# A nanobody at the surface of a bacterial recombinase

The target was a bacterial recombinase family protein, possibly a single domain of it: MLKYFIYCRKSTEEEERQILSIEAQLTELREYANREGLLIINEFTESKTAKEPGRPVFNQMVSEIEQGSAQDILAWNPDRLVRNSVDGGKIIYLVATGKIQSLKFPTLSK

The starting nanobody, numbered sequentially like the target, was: EVQLVESGGGVVQPGGSLRLSCVASRISFHIIFIAWYRQTPGNQRDWLATILFEHLTRYADSVKGRFTVSRDNAKNTVYLQMNSLRPEDTALYYCRDFVNSYWGQGTLVTVSS

All structures and binding effects here, however plausible, were computed rather than measured.

## CDR3 and the target's strand

Step 1 put F98L into the binder's CDR3, and predicted affinity fell sharply. F98 had rested against target V95, I100 and Q101 and shared a backbone hydrogen bond with target L103. The smaller leucine may have filled this site less well in the starting design, but no reliable complex was modelled to show it. The start remained the incumbent, the best design so far.

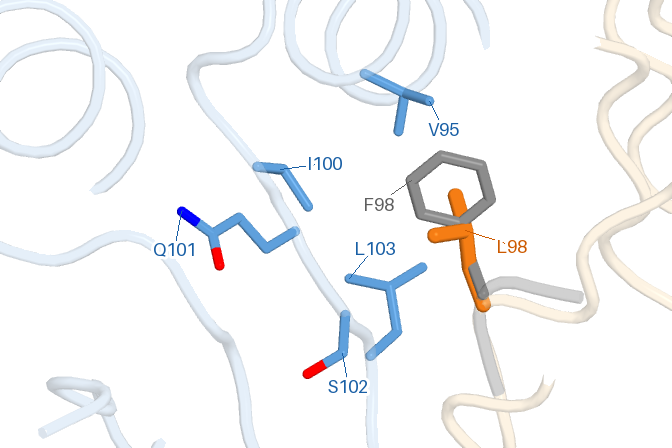
F98L beside target V95, I100 and Q101 to L103, with the old side chain gray, the new one orange and the target blue. Each close-up shows one of several predicted models, with close polar atoms joined by dashes; the discussion ignores those that don't recur across predictions.

In step 2, V99I in CDR3 likely left complex formation unaffected. Valine and isoleucine, both branched and nonpolar, each lay against target F105. The extra carbon found no new partner, and the incumbent kept V99.

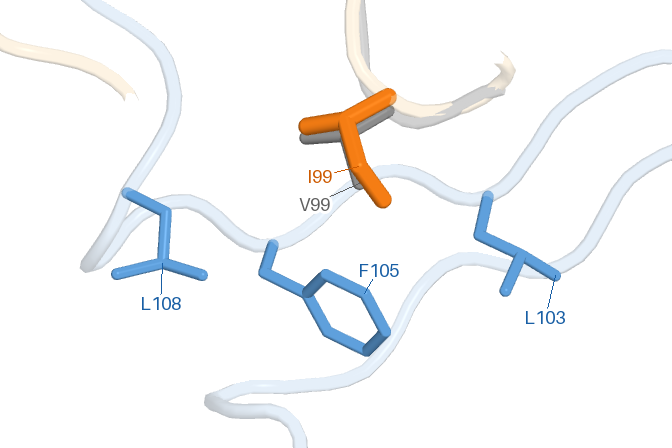
V99I with target L103, F105 and L108.

## CDR1 and CDR2 along the helices

Step 3 combined I32E in CDR1 with L52P in CDR2, and predicted affinity dropped steeply. I32 had touched target P78 and L108, while L52 had covered target G88 and I92. Charge is costly to bury among nonpolar groups, and proline restricts the backbone, so either edit could explain why no dependable pose emerged. Neither was kept.

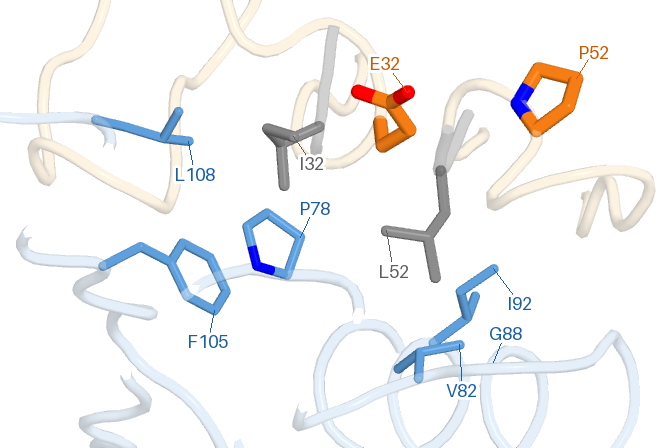
I32E and L52P laid onto the earlier pose, near target P78, G88, I92 and L108.

The step 4 variant, with L56D and R58Q in CDR2 and R96Y in CDR3, badly underperformed the incumbent in the predictions. L56 had lain on target S85, G88 and I92, R58 on target I92 and Y93, and R96 had hydrogen-bonded to target Q101. The discarded variant could not be placed with confidence. Lost packing and lost hydrogen bonds were both plausible causes.

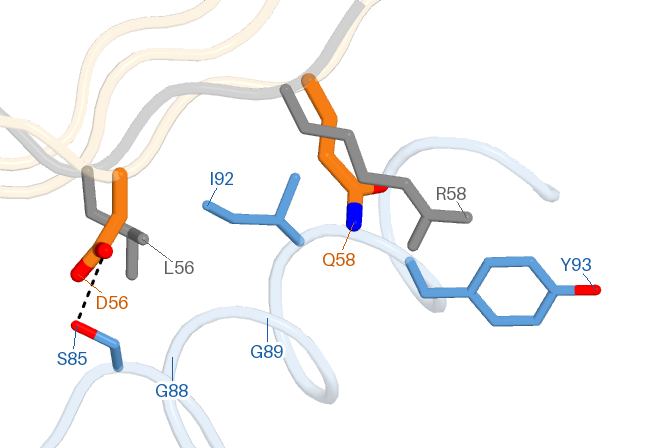
L56D and R58Q with target S85, G88, G89, I92 and Y93.

In step 5, F53G with F98L, compared with the incumbent, was predicted to reduce affinity greatly. Glycine removed the CDR2 ring that had covered target P78 and V82, and the pose became uncertain. Since F98L alone had already done this much damage, the rejected pair said little about position 53.

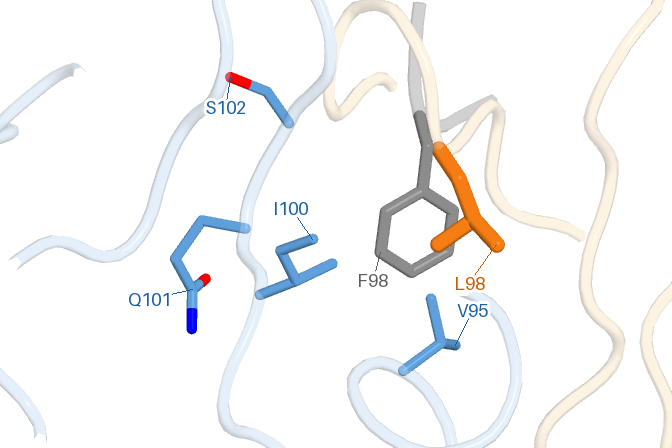
F98L laid onto the earlier pose, beside target V95, I100, Q101 and S102.

When step 6 put F53L into the binder, predicted affinity held. Leucine kept the contact with target V82 but lost P78. Meanwhile binder L52 reached V82, and binder R58 gained a hydrogen bond to the backbone of target S85. A smaller nonpolar group apparently sufficed, but with no clear gain, F53 stayed.

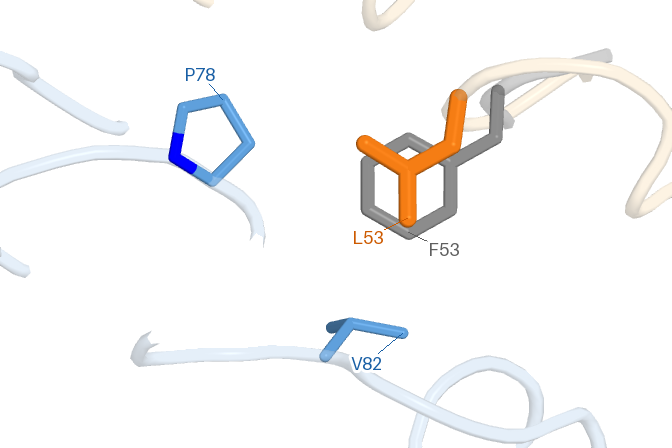
F53L with target P78 and V82.

In step 7, R26E and F33E in CDR1, together with R96K, likely disfavored complex formation strongly. R26 had made no lasting contact, whereas F33 had sat among target I91, V95 and L103. Putting a carboxylate in that oily patch was the obvious suspect, although lysine might also have missed R96's hydrogen bonds to target Q101. No trustworthy pose settled the matter, and the set was dropped.

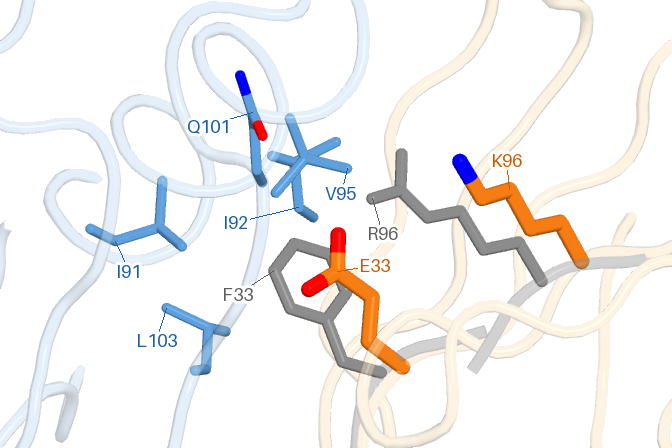
F33E and R96K with target I91, I92, V95, Q101 and L103.

## The strand edge at target L103 and K104

Step 8 made N100D and S101N in the binder's CDR3, and predicted affinity went up. N100 had had no steady partner, but D100 formed a salt bridge with target K104 and a backbone hydrogen bond with target L103. Binder residue 101 only grazed the target before and after, and R96 lost one of its hydrogen bonds to target Q101. The new charge pair was the likeliest explanation, though this step did not separate the edits. Both entered the new incumbent.

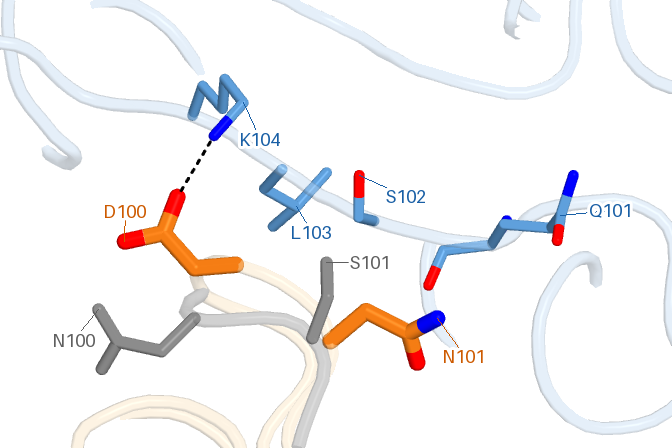
N100D and S101N along target Q101, S102, L103 and K104.

The step 9 set, H55D, F98L and D100G, stood far below the incumbent in predicted binding. H55 in CDR2 had held no steady contact. The other edits altered both binder residues that hydrogen-bonded to the backbone of target L103, and removed the charge facing target K104. That may have loosened CDR3, but the model gave no firm pose, and the set was abandoned.

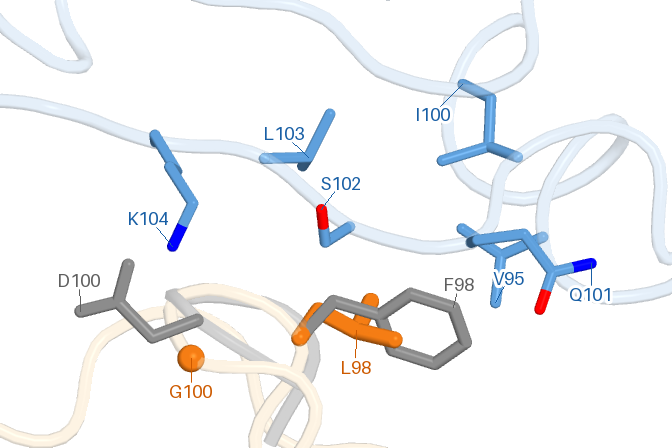
F98L and D100G with target V95, I100 and Q101 to K104.

## The surface from target P78 to I92

In step 10, F29Y in CDR1 and L56I in CDR2 were predicted to preserve the incumbent's affinity. Neither ring at position 29 engaged the target steadily. I56 retained target S85 and G88 but lost I92, as did binder F33 and L52. L52 also traded target G88 for V82, and R58 bonded to the backbone of target S85. Gains and losses seemed to cancel, and the pair was not adopted.

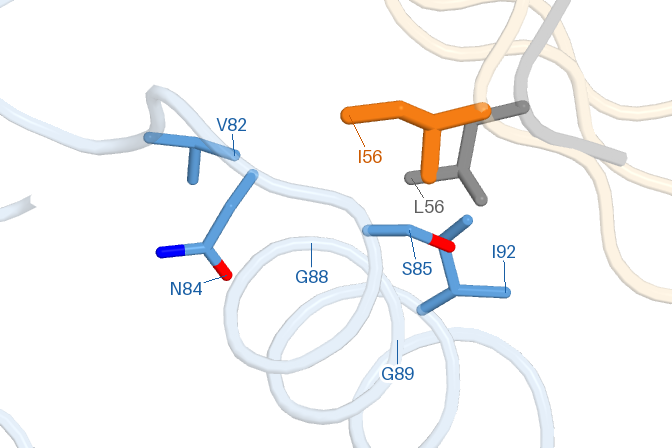
L56I with target V82, N84, S85, G88, G89 and I92.

When step 11 introduced F33Y, T50V and R96H, predicted affinity plunged, and no convincing pose remained. F33 had been nestled against target I91, I92, V95 and L103, where an added hydroxyl might have lacked a partner. Valine removed the hydroxyl of T50, a CDR2 residue on target I92, and histidine may have been too short to reach the backbone of target Q101. The three effects could not be separated, and none of the edits was retained.

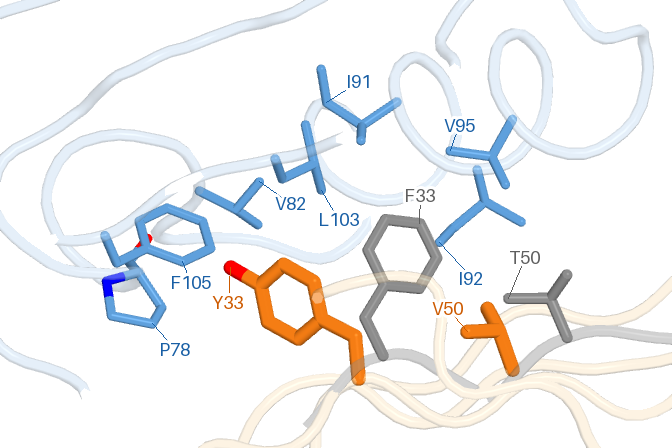
F33Y and T50V with target P78, V82, I91, I92, V95, L103 and F105.

In step 12, F53G alone likely disfavored complex formation by a wide margin, leaving the pose unresolved. Glycine offered no side chain to target P78 and V82 and would have made CDR2 more flexible. Given that leucine had been tolerated, the position seemed to need nonpolar bulk, though not necessarily a ring. The incumbent kept F53.

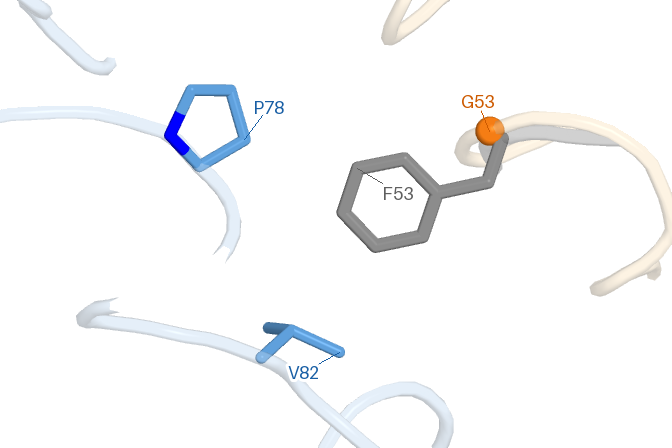
F53G with target P78 and V82.

## The two sides of the target's helix

Step 13 brought together F29Y, L56I and F98L, and the affinity prediction moved up. L98 kept target V95 and the backbone bond to L103, while shifting its packing from target I100 and Q101 to S102 and L103. Y29 still had no steady contact, I56 lay on target S85 and G88, and CDR2 rearranged much as in step 10.

That step had tested the other two edits without benefit, so adding F98L made the difference here, although it had been harmful in the starting design. Its value evidently depended on the surrounding sequence, for reasons the contacts did not reveal. All three edits joined the incumbent.

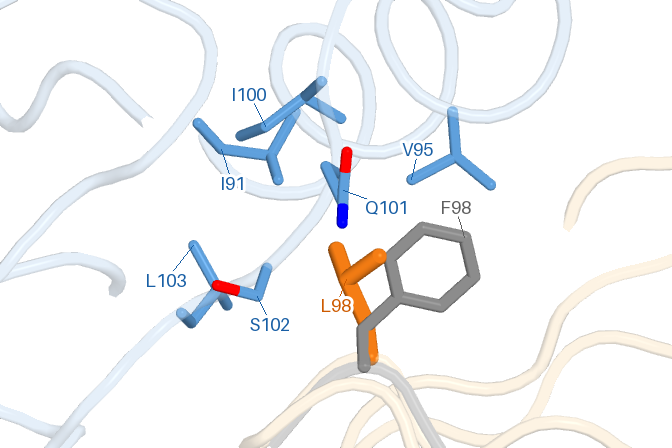
F98L with target I91, V95, I100 and Q101 to L103.

In step 14, R58Y with D100L fell far short of the incumbent in the predictions. R58 had lain across target I92 and hydrogen-bonded to the backbone of target S85, a dual role that suits a long chain with a polar tip. Leucine could not replace D100's salt bridge to target K104. Either loss might have explained the lack of a credible pose, and both edits were discarded.

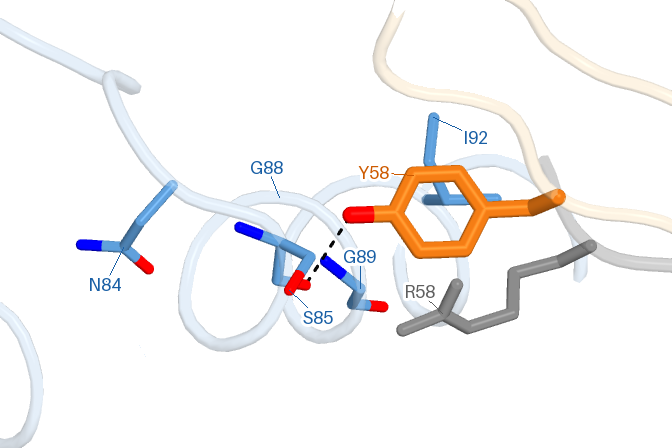
R58Y with target N84, S85, G88, G89 and I92.

Step 15's D100G, set against the incumbent, was predicted to reduce affinity. Glycine kept the backbone bond to target L103 but lost the salt bridge to K104. Binder L98 also slipped off target S102 and L103, while I32 gained target F105. This single edit suggested that the aspartate side chain mattered, perhaps both for its charge and for keeping CDR3 seated. D100 stayed.

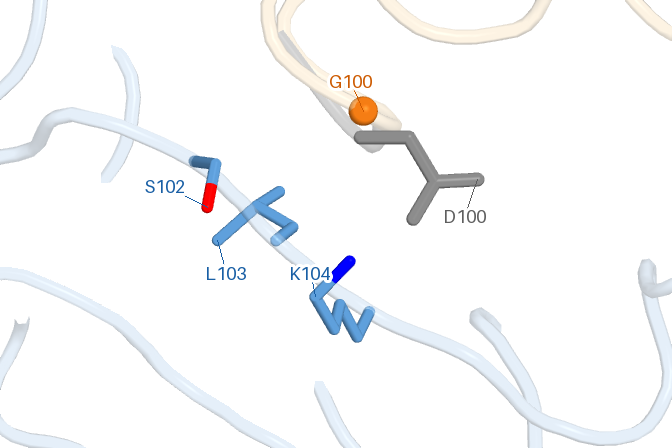
D100G with target S102, L103 and K104.

## CDR1 and CDR2 over the nonpolar patch

When step 16 put R26H, Y29F and I32L into CDR1, predicted affinity fell heavily and the pose became unreliable. R26 had only brushed target K110, Y29 had lacked a steady partner, and I32 had rested on target L108. Such sparse contacts did not explain so large an effect, though the loop's shape may have changed. The incumbent was unchanged.

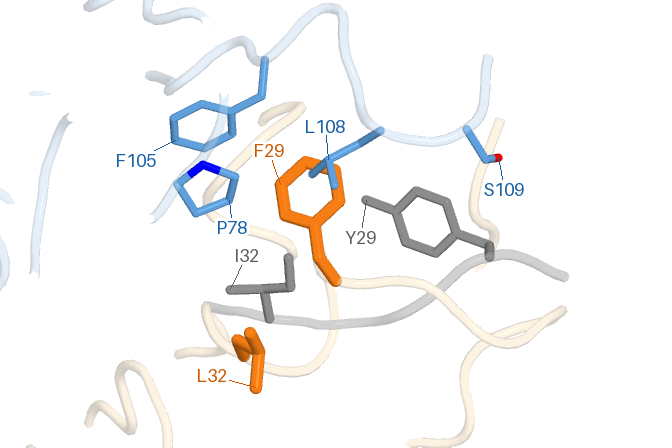
Y29F and I32L laid onto the earlier pose, near target P78, F105, L108 and S109.

In step 17, L52I likely favored complex formation. Leucine had by then touched only target V82, whereas isoleucine reached V82, G88 and I92. Binder F33 also moved, leaving target I91, I92 and V95 for P78, V82 and F105. Branching nearer the backbone plausibly fitted the flat spot that G88 left on the helix. The variant became the incumbent.

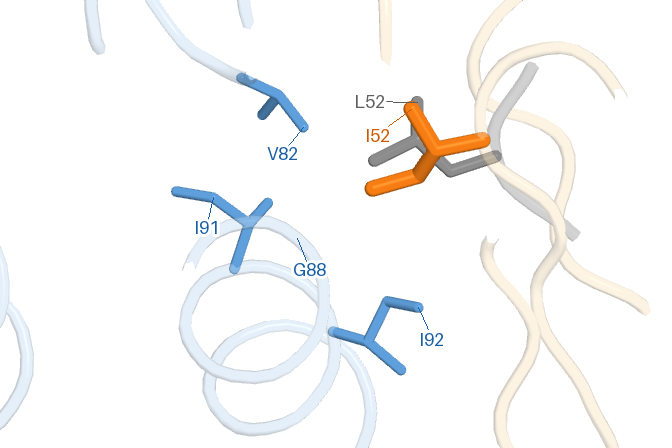
L52I with target V82, G88, I91 and I92.

Step 18 made T50L, I52M and F53I in CDR2, and predicted affinity went sharply down. The original trio had covered target P78, V82, G88 and I92. Every replacement was nonpolar, yet no stable placement was predicted, which suggested that shape mattered as well as hydrophobicity. No single edit could be blamed, and none was kept.

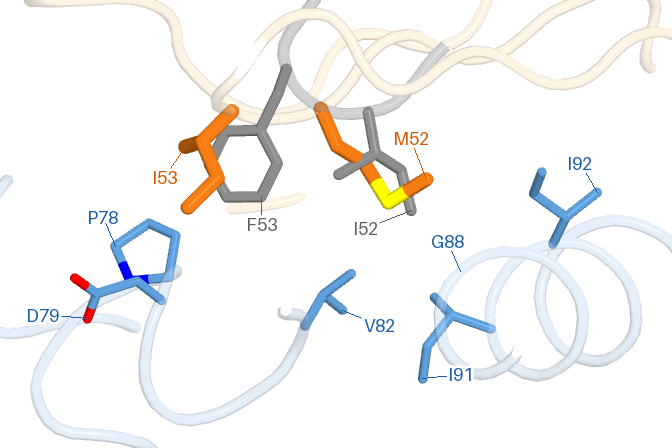
I52M and F53I with target P78, D79, V82, G88, I91 and I92.

In step 19, T50Y greatly underperformed the incumbent in modelled binding. The compact threonine had sat directly against target I92. A tyrosine ring probably crowded the helix, although the pose was too uncertain to confirm a clash. T50 was retained.

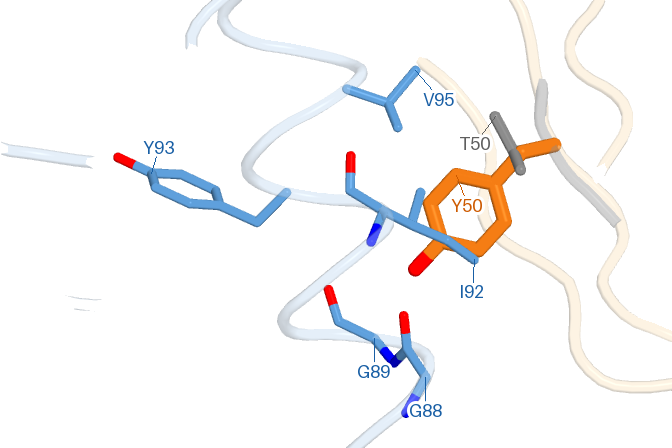
T50Y laid onto the earlier pose, beside target G88, G89, I92, Y93 and V95.

## The whole interface

The best design came from step 17 and carried F29Y, L52I, L56I, F98L, N100D and S101N. It had a confidently modelled interface and was predicted to bind far better than the start.

Its sequence was: EVQLVESGGGVVQPGGSLRLSCVASRISYHIIFIAWYRQTPGNQRDWLATIIFEHITRYADSVKGRFTVSRDNAKNTVYLQMNSLRPEDTALYYCRDLVDNYWGQGTLVTVSS

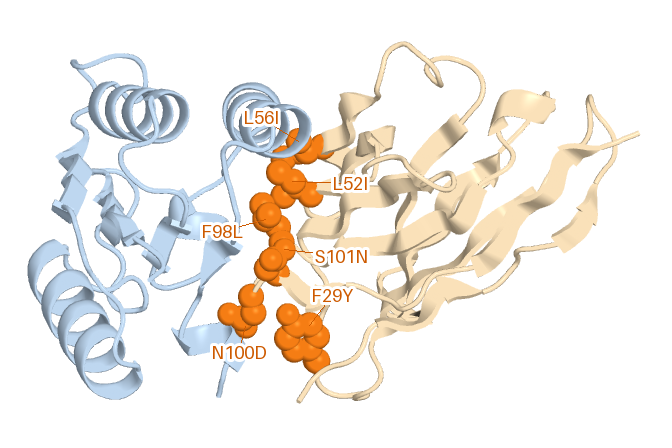
The final complex, with the target pale blue, the binder pale orange and side chains that differ from the start as orange spheres.

The predictions favored well-fitted nonpolar cover for the target's helical surface and nearby loops. Binder F33 and F53 covered target P78 and V82, I52 spanned V82, G88 and I92, and I56 lay by S85 and G88. The compact T50 and framework W47 also met target I92, while I32 and V99 covered target L108.

Along the target's strand, they favored backbone hydrogen bonds from binder positions 98 and 100 to L103, a nonpolar side chain at 98, and aspartate at 100 facing K104. Binder R58 and R96 supplied hydrogen bonds to target S85 and Q101, though neither was tested alone.

The clearest things to avoid were glycine at binder positions 53 or 100 and a large ring at 50. Acidic residues at 32, 33 or 56 also looked unfavorable, but appeared only in combinations. Leucine at 98 was favored only alongside the other retained edits, so even a conservative change had to be judged in the sequence that would carry it.